# An antibody Fv against an Actinomycetes Ig-like domain

The surface covered by this antibody Fv was a set of strands and adjoining loops on an Ig-like domain-containing protein from Actinomycetes. It presented a pair of glutamates and a tryptophan to the heavy chain, and several arginines to the light chain.

Target: MNAEPAESVRETHVPTPRGTVPALPGEVTLRYADGSLLRTPVVWPEITEEQVSQGGTGVEVTGIAWQTSLPVTATVWVRVSDAVQITSLAEESVRTRAGTPPPLPPTVTATYNDGSKDSRIAVDWDPVDPESYAQPGTFPVTGTVAGTDRQALATVTVTE

Starting Fv: VH: EVQLVESGGGLVQPGGSLRLSCAASGFTRNSLRAHWVRQAPGKGLEWVAYIPLKTGVGYYADSVKGRFTISADTSKNTAYLQMNSLRAEDTAVYYCARTGPSEDVPYFYLDYWGQGTLVTVSS VL: DIQMTQSPSSLSASVGDRVTITCRASQSIDDDLAWYQQKPGKAPKLLIYSADTLQSGVPSRFSGSRSGTDFTLTISSLQPEDFATYYCQQNFDSSWTFGQGTKVEIK

Computed backbone of the complex, before any changes:
Amino acid sequence: MNAEPAESVRETHVPTPRGTVPALPGEVTLRYADGSLLRTPVVWPEITEEQVSQGGTGVEVTGIAWQTSLPVTATVWVRVSDAVQITSLAEESVRTRAGTPPPLPPTVTATYNDGSKDSRIAVDWDPVDPESYAQPGTFPVTGTVAGTDRQALATVTVTE
Amino acid sequence: EVQLVESGGGLVQPGGSLRLSCAASGFTRNSLRAHWVRQAPGKGLEWVAYIPLKTGVGYYADSVKGRFTISADTSKNTAYLQMNSLRAEDTAVYYCARTGPSEDVPYFYLDYWGQGTLVTVSS
Amino acid sequence: DIQMTQSPSSLSASVGDRVTITCRASQSIDDDLAWYQQKPGKAPKLLIYSADTLQSGVPSRFSGSRSGTDFTLTISSLQPEDFATYYCQQNFDSSWTFGQGTKVEIK
Repeated sequence: MNAEPAESVRETHVPTPRGTVPALPGEVTLRYADGSLLRTPVVWPEITEEQVSQGGTGVEVTGIAWQTSLPVTATVWVRVSDAVQITSLAEESVRTRAGTPPPLPPTVTATYNDGSKDSRIAVDWDPVDPESYAQPGTFPVTGTVAGTDRQALATVTVTE
Repeated sequence: EVQLVESGGGLVQPGGSLRLSCAASGFTRNSLRAHWVRQAPGKGLEWVAYIPLKTGVGYYADSVKGRFTISADTSKNTAYLQMNSLRAEDTAVYYCARTGPSEDVPYFYLDYWGQGTLVTVSS
Repeated sequence: DIQMTQSPSSLSASVGDRVTITCRASQSIDDDLAWYQQKPGKAPKLLIYSADTLQSGVPSRFSGSRSGTDFTLTISSLQPEDFATYYCQQNFDSSWTFGQGTKVEIK
């Protein structure tokens, strides 16, 4: 890695039910001018129960991330309801060429019990074995999502 | 009734300065940020800047970085765009925008817009 | 910056036609895309957020979809009030960009 600075930092989005203190992610994504991405550790200020007690508001905080001097922000979006829950996760379709790791999205779209949707729900995908994308074909990848027992699903299509 | 009203536009010479204001009224419960978006005559939309109202740290498009400063006064529910070192290519209608009153739309989508204020940069 | 390339730049269509507008991102932006409608002399109006989710009050003839970095806005049966300019916009990171716009005109 050369010493070129990151061009941008992906903003951290954390929806939470009213009254629930969320866990903030320990890493943020930096994007460089050549399009490459780097996940880097971040330290956030503490979020208190008082800060998340009023719904329909946000808690915006500034973190300190390694390998960048760019502003690093997280927004905790405090939902109006203390009972809002994820009811489904949108399935992902991902394409790649044989031998190229599939570009799994870092987020998926969730639908909530009140009918609302949010496209920035972080997903921790299970590791992908390189043999799975060595030849043309189709295979599934699952991932975990905080705040639900539901698994995210991506269908990877490998072409020549 | 949610309203965003821009003001402060006008005619200015290259190298000059202007300060735009965007006053908000009505229900803005989910409005966490103020944005400025501009549109040159006959051209498309160009995002200019946003500011999270609670942290006050502005973010800028490359085309205006170093020349424009976004700020907010939350006690007046007003956002500002200080424009310095103006150039002819800054000529545009400047819109302010925010997340609307809907609690179902994440705060990073702009469903409430003002009517715009015209800035003309000309010799 | 992430470049958003819209096509076509303009089109002419009749009431009742199916209209399709595309937008390509220069890199992956996940579902972090919105569609806006702008009528002459008016501010833009949000139609679709999160690539495929209709804003409240938007008629069901509008739909959005994503395939990789290609995004599509479809109007299934064009109505007289749909003649406008349409913009896509990405908000994947802190450096936002719009597409160049697609003007939809009455034939």

All structures and binding effects described here were computed, not measured. Residues are numbered sequentially along each chain, without an antibody numbering scheme. Each variant was built on and compared with the baseline, the best design up to that point.

## The light-chain loops and the target's arginines

The first variant was light-chain D32E+N91W+D93N. D32 had formed salt bridges with target R10 and R120, N91 had hydrogen-bonded to R120, and D93 had engaged target S8 and R31. The predicted effect was strongly negative. No reliable pose emerged, but a longer acid, a bulky ring and a lost charge may together have disrupted this polar network.

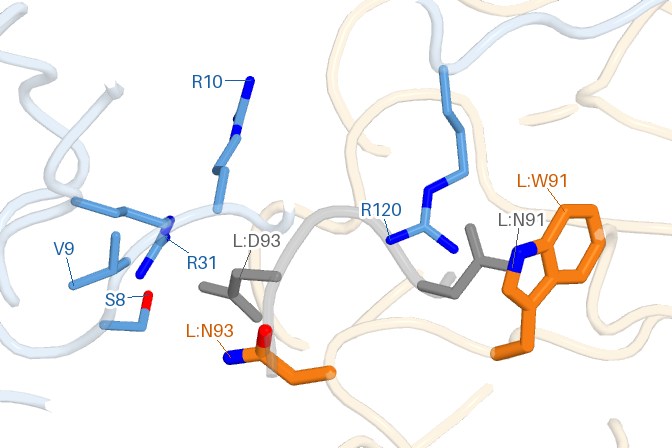
Light-chain D93N and N91W near target S8, R31 and R120, with old side chains gray, new ones orange and target residues blue. Throughout, dashed lines are the polar contacts of just the one model drawn; only those that persist from model to model count as bonds in the text.

Light-chain D30Y+D32T+D93T replaced three aspartates that had paired with target R10, R120 and R31. This too had a large negative predicted effect. The binding geometry was uncertain, plausibly because the arginines had lost their countercharges.

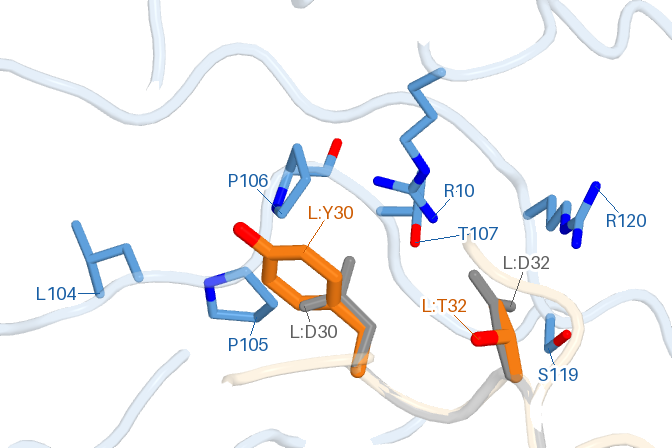
Light-chain D30Y and D32T, laid onto the baseline pose, near target R10, P106 and R120.

## CDR-H3 and the surface around target W77

Heavy-chain R29Q+Y107L came with light-chain D32T, at the position bridging target R10 and R120. R29 had grazed target G56, while Y107 had hydrogen-bonded to target H13 and rested on T75 and W77. The prediction was strongly negative, with no dependable pose. Loss of either the tyrosine or the acid could have been responsible.

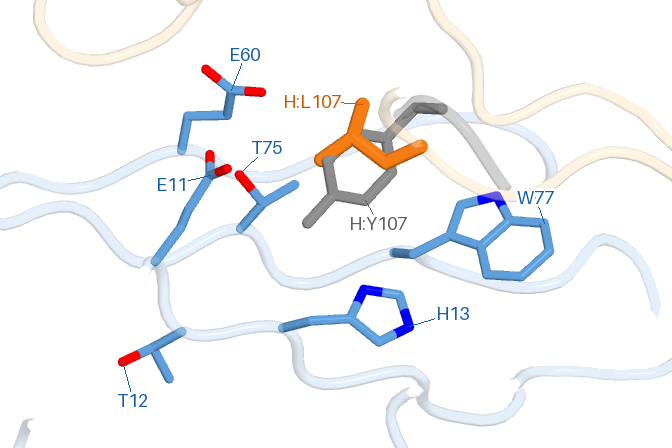
Heavy-chain Y107L, laid onto the baseline pose, near target H13, T75 and W77.

Heavy-chain E103I + light-chain Y49E changed a glutamate lying against target V80 and a framework tyrosine just reaching target K117. A large negative effect was predicted. The Fv could not be placed reliably, and the modest original contacts did not explain the drop.

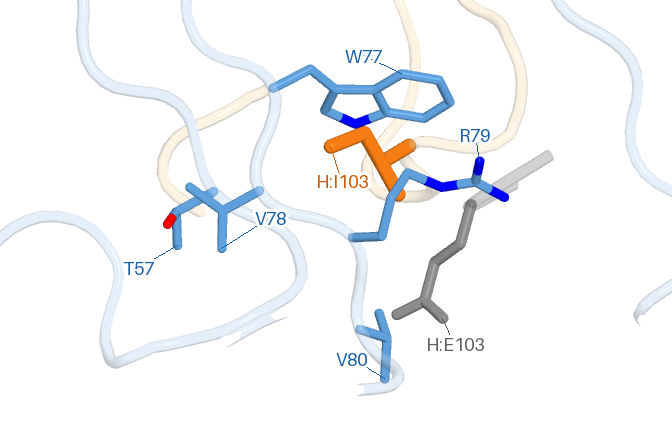
Heavy-chain E103I, laid onto the baseline pose, near target W77, R79 and V80.

Heavy-chain Y59K+Y107R + light-chain F92N replaced rings that had touched target P71, the H13/T75/W77 patch and R10, respectively. The predicted effect was again strongly negative, and the pose was unresolved. Flexible or polar side chains probably covered these surfaces less well than aromatic ones.

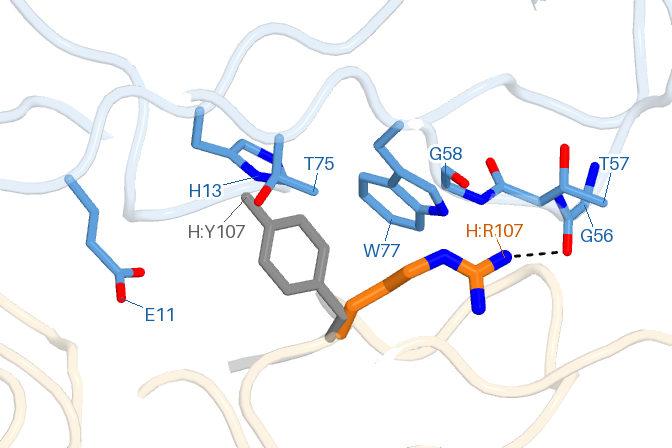
Heavy-chain Y107R near target H13, T75 and W77.

Next came heavy-chain R33S+P106I + light-chain D93S. R33 had paired with target E11 and E60 and hydrogen-bonded to T75, P106 had lain against target W77, and D93 had held target S8 and R31. The variant had a large negative predicted effect and no trustworthy pose. Removing salt bridges from both chains was a likely cause, though replacing proline could also have loosened CDR-H3.

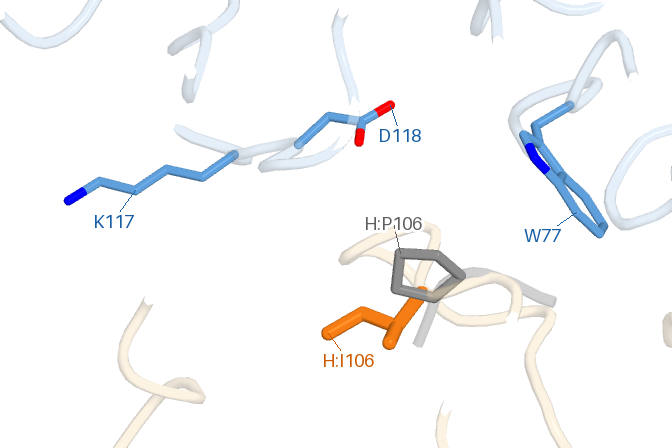
Heavy-chain P106I near target W77, K117 and D118.

## The target's acidic pair and basic patch

Heavy-chain R33K+K54Q + light-chain F92Y altered the partner of target E11 and E60, a lysine skimming target G58, and the ring on target R10. The predicted effect was negative. Without a credible pose, the cause remained unclear, and the starting Fv was still the baseline.

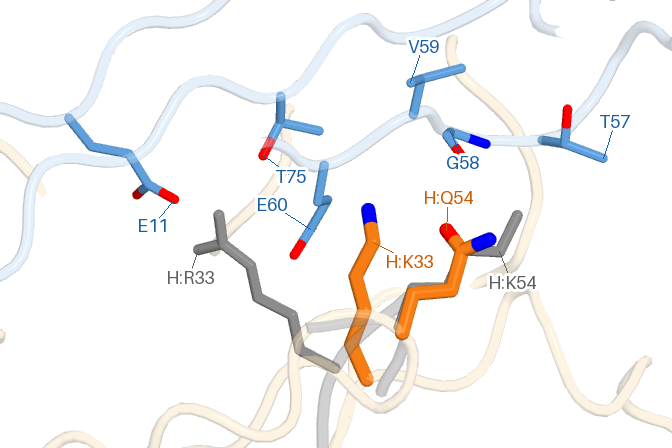
Heavy-chain R33K and K54Q, laid onto the baseline pose, near target E11, G58 and E60.

In heavy-chain P52R+K54Q+D104F, the original proline had rested on target E60. K54 had only brushed target G58, as D104 had target W77, S116 and K117. The predicted effect was strongly positive, and all three substitutions entered the baseline.

Heavy-chain R52 now formed salt bridges with target E11 and E60 and lay against T73. Q54 hydrogen-bonded to the target backbone at G58 and E60, and F104 contacted target D114. Light-chain D32 also gained a hydrogen bond to target S119, although light-chain bonds to target E7 and S8 were lost. A second cation at the acidic pair plausibly helped, but no substitution was tested alone.

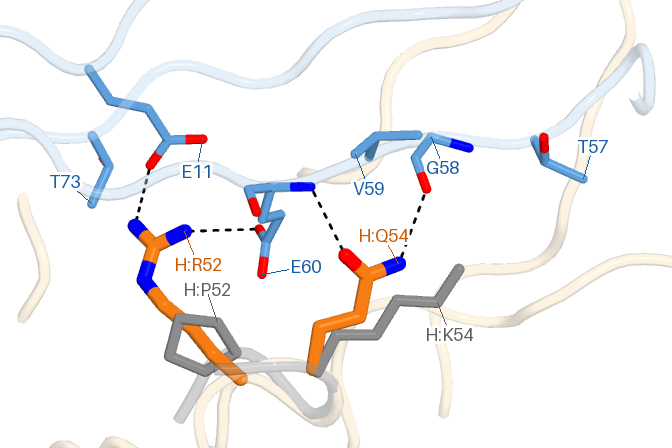
Heavy-chain P52R and K54Q near target E11, G58, E60 and T73.

Heavy-chain Y59I was then combined with light-chain D32F+S50A. In this baseline, Y59 scarcely reached target P71 and S50 had no stable contact, whereas D32 held target R10, S119 and R120. The prediction was strongly negative. No pose could be trusted, and loss of the well-connected aspartate seemed the likeliest reason.

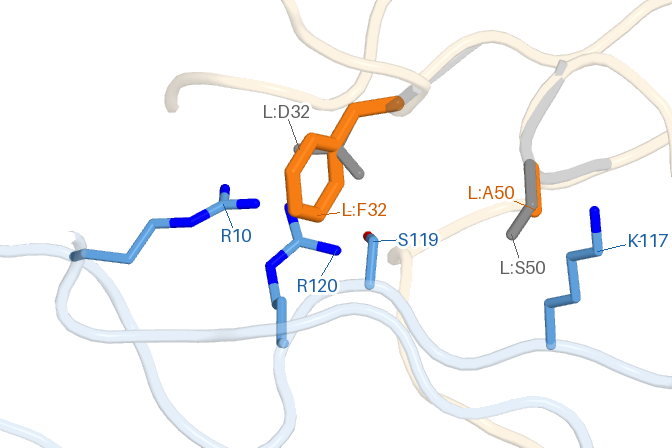
Light-chain D32F and S50A, laid onto the baseline pose, near target R10, S119 and R120.

Heavy-chain R33E+Q54I changed an arginine paired with target E11 and E60 and the glutamine bonded to the backbone of target G58 and E60. Its predicted effect was large and negative. The pose shifted, leaving E33 without a steady partner and I54 against target G58 and W77. The acidic pair probably repelled the new glutamate, and isoleucine's side chain could not supply hydrogen bonds.

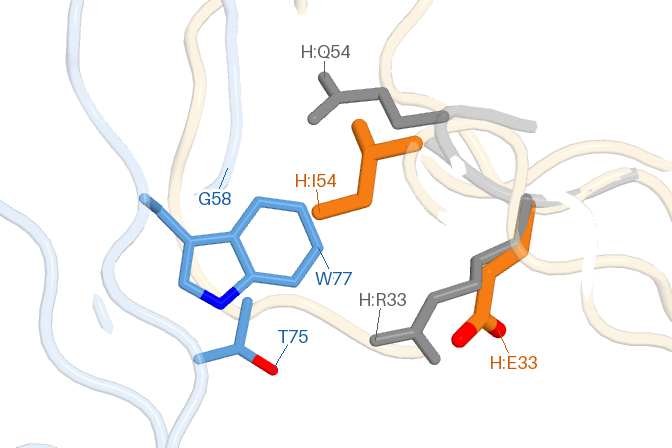
Heavy-chain Q54I and R33E near target G58, T75 and W77, with the baseline laid onto the new pose.

Heavy-chain F108N + light-chain Y49E replaced one ring lying on target H13 and R120 and another at the fringe of target K117. A negative effect was predicted. N108 kept only the H13 contact, E49 found no stable partner, and heavy-chain R52 lost its bridge to target E11. These losses apparently outweighed new light-chain contacts with target S8 and R31.

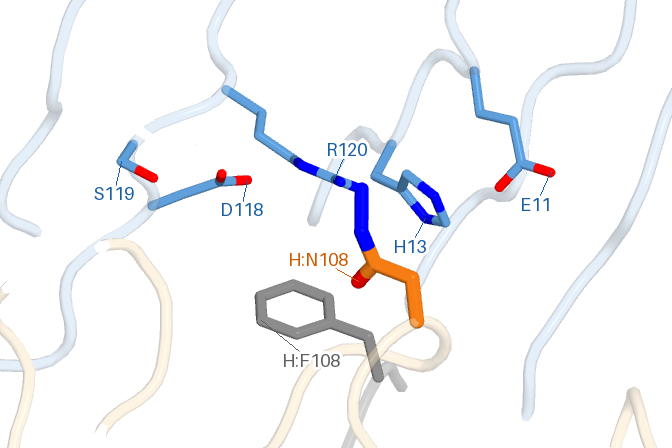
Heavy-chain F108N near target E11, H13 and R120.

Heavy-chain N30S+R52N changed the asparagine touching target T57 and the G58 backbone, along with an arginine bridging target E11 and E60. The predicted effect was negative here too. S30 made no lasting contact, and N52 hydrogen-bonded to E60 without engaging E11. Shorter reach and lost charge were the likely costs.

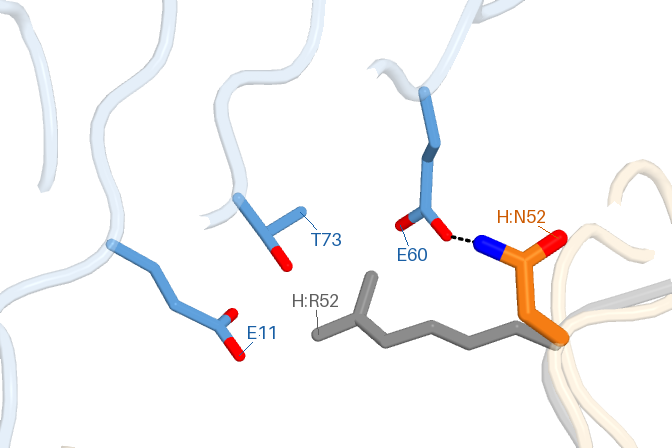
Heavy-chain R52N near target E11, E60 and T73.

Heavy-chain R33Y+R52N replaced both arginines paired with target E11 and E60. This had a strongly negative predicted effect. Y33 hydrogen-bonded to target T75 and N52 to E60, suggesting that neutral hydrogen bonds could not stand in for the salt bridges.

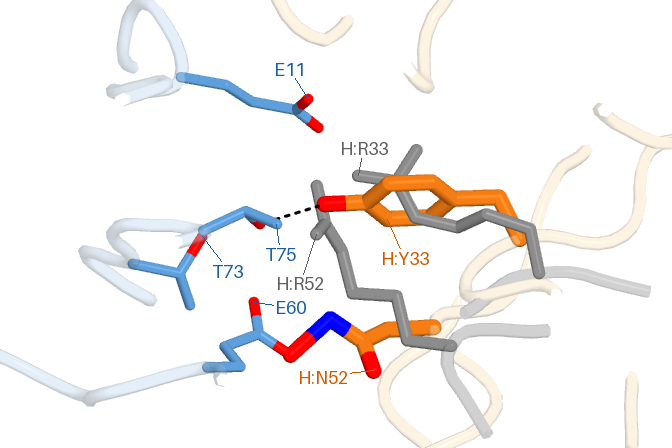
Heavy-chain R33Y and R52N near target E11, E60 and T75.

## CDR-H3 and its neighbouring loops

Heavy-chain P101A+V105R changed residues in glancing contact with target G56 and W77, respectively. The predicted effect was positive, and both substitutions were carried forward. A101 had no steady contact, while R105 lay against target Y112 and S116 and hydrogen-bonded to S116. Heavy-chain R52 gained a hydrogen bond to target T73, although heavy-chain Y107 and F108 lost some packing. Arginine's reach may have extended the interface, but a change in loop flexibility could also have contributed.

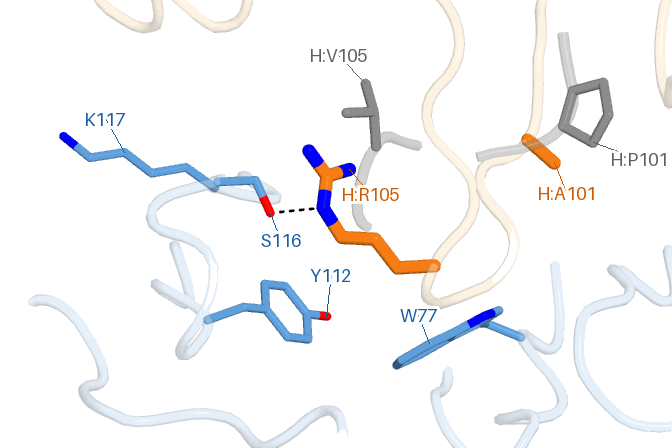
Heavy-chain V105R and P101A near target W77, Y112 and S116, with the previous baseline laid onto the new pose.

Heavy-chain R33K+T99G+F108M followed. R33 had bridged target E11 and E60 while sitting near the like-charged target R120, T99 had lacked a stable contact, and F108 had touched target H13. With a positive predicted effect, this variant became the baseline.

K33 kept the E11 bridge, M108 contacted both E11 and H13, and heavy-chain N30 gained contacts with target G56 and W77. Less repulsion from R120 or a better fit by flexible methionine may have helped. R33K had earlier appeared in a variant with a negative prediction, so its value possibly depended on heavy-chain R52 being present to cover target E60.

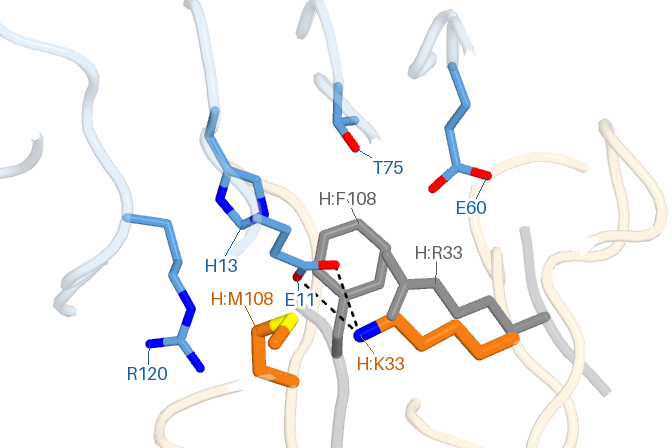
Heavy-chain F108M and R33K near target E11, H13, E60 and R120.

Heavy-chain S102I accompanied light-chain D32Y+S94M. The serines had lightly touched target W77 and target S8 and V9, respectively, while D32 had held target R10, S119 and R120. The predicted effect was strongly negative, and the baseline stayed. The pose was unreliable, most plausibly because tyrosine could not replace the aspartate's charge.

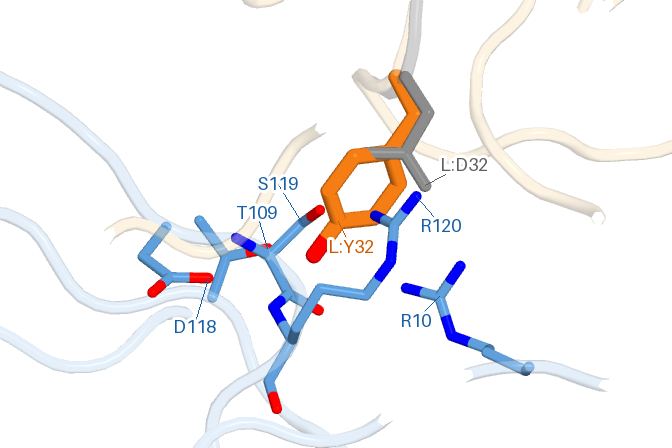
Light-chain D32Y, laid onto the baseline pose, near target R10, S119 and R120.

## The whole interface

The best design carried heavy-chain R33K+P52R+K54Q+T99G+P101A+D104F+V105R+F108M and an unchanged light chain. Relative to the start, the predicted effect was strongly positive, and the interface was modelled with confidence.

Best design: VH: EVQLVESGGGLVQPGGSLRLSCAASGFTRNSLKAHWVRQAPGKGLEWVAYIRLQTGVGYYADSVKGRFTISADTSKNTAYLQMNSLRAEDTAVYYCARGGASEFRPYMYLDYWGQGTLVTVSS VL: DIQMTQSPSSLSASVGDRVTITCRASQSIDDDLAWYQQKPGKAPKLLIYSADTLQSGVPSRFSGSRSGTDFTLTISSLQPEDFATYYCQQNFDSSWTFGQGTKVEIK

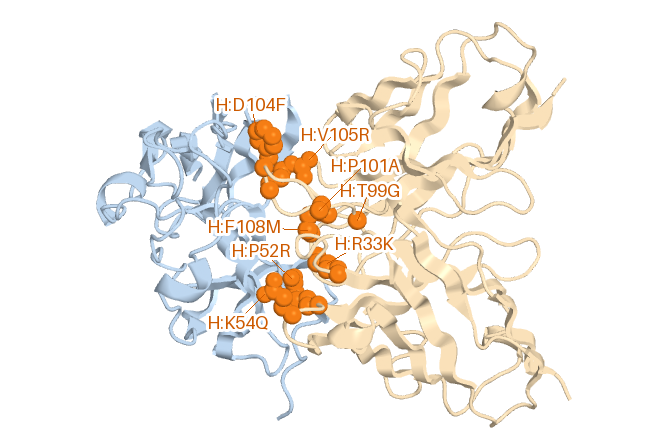
The whole complex, with the target pale blue, the Fv pale orange and side chains differing from the start as orange spheres.

The predictions favored matching the target's charges on both chains, though every variant combined substitutions, so individual roles remained inferences. Target E11 and E60 were best met by cations at heavy-chain 33 and 52, with lysine at 33 and arginine at 52. The target's arginines were met by light-chain D30, D32 and D93, supported by N91 and F92. Every variant that replaced D32, even with glutamate, had a strongly negative predicted effect.

Around these charges, the favored heavy chain offered hydrogen-bonding amides, N30 and Q54, to the target backbone from G56 to E60. It also set P106 against target W77, the large F104 and R105 against the target Y112 region, and the nonpolar M108 against target H13. The predictions disfavored variants that neutralized or reversed the heavy-chain cations, removed the light-chain aspartates, or traded contacting rings for polar side chains.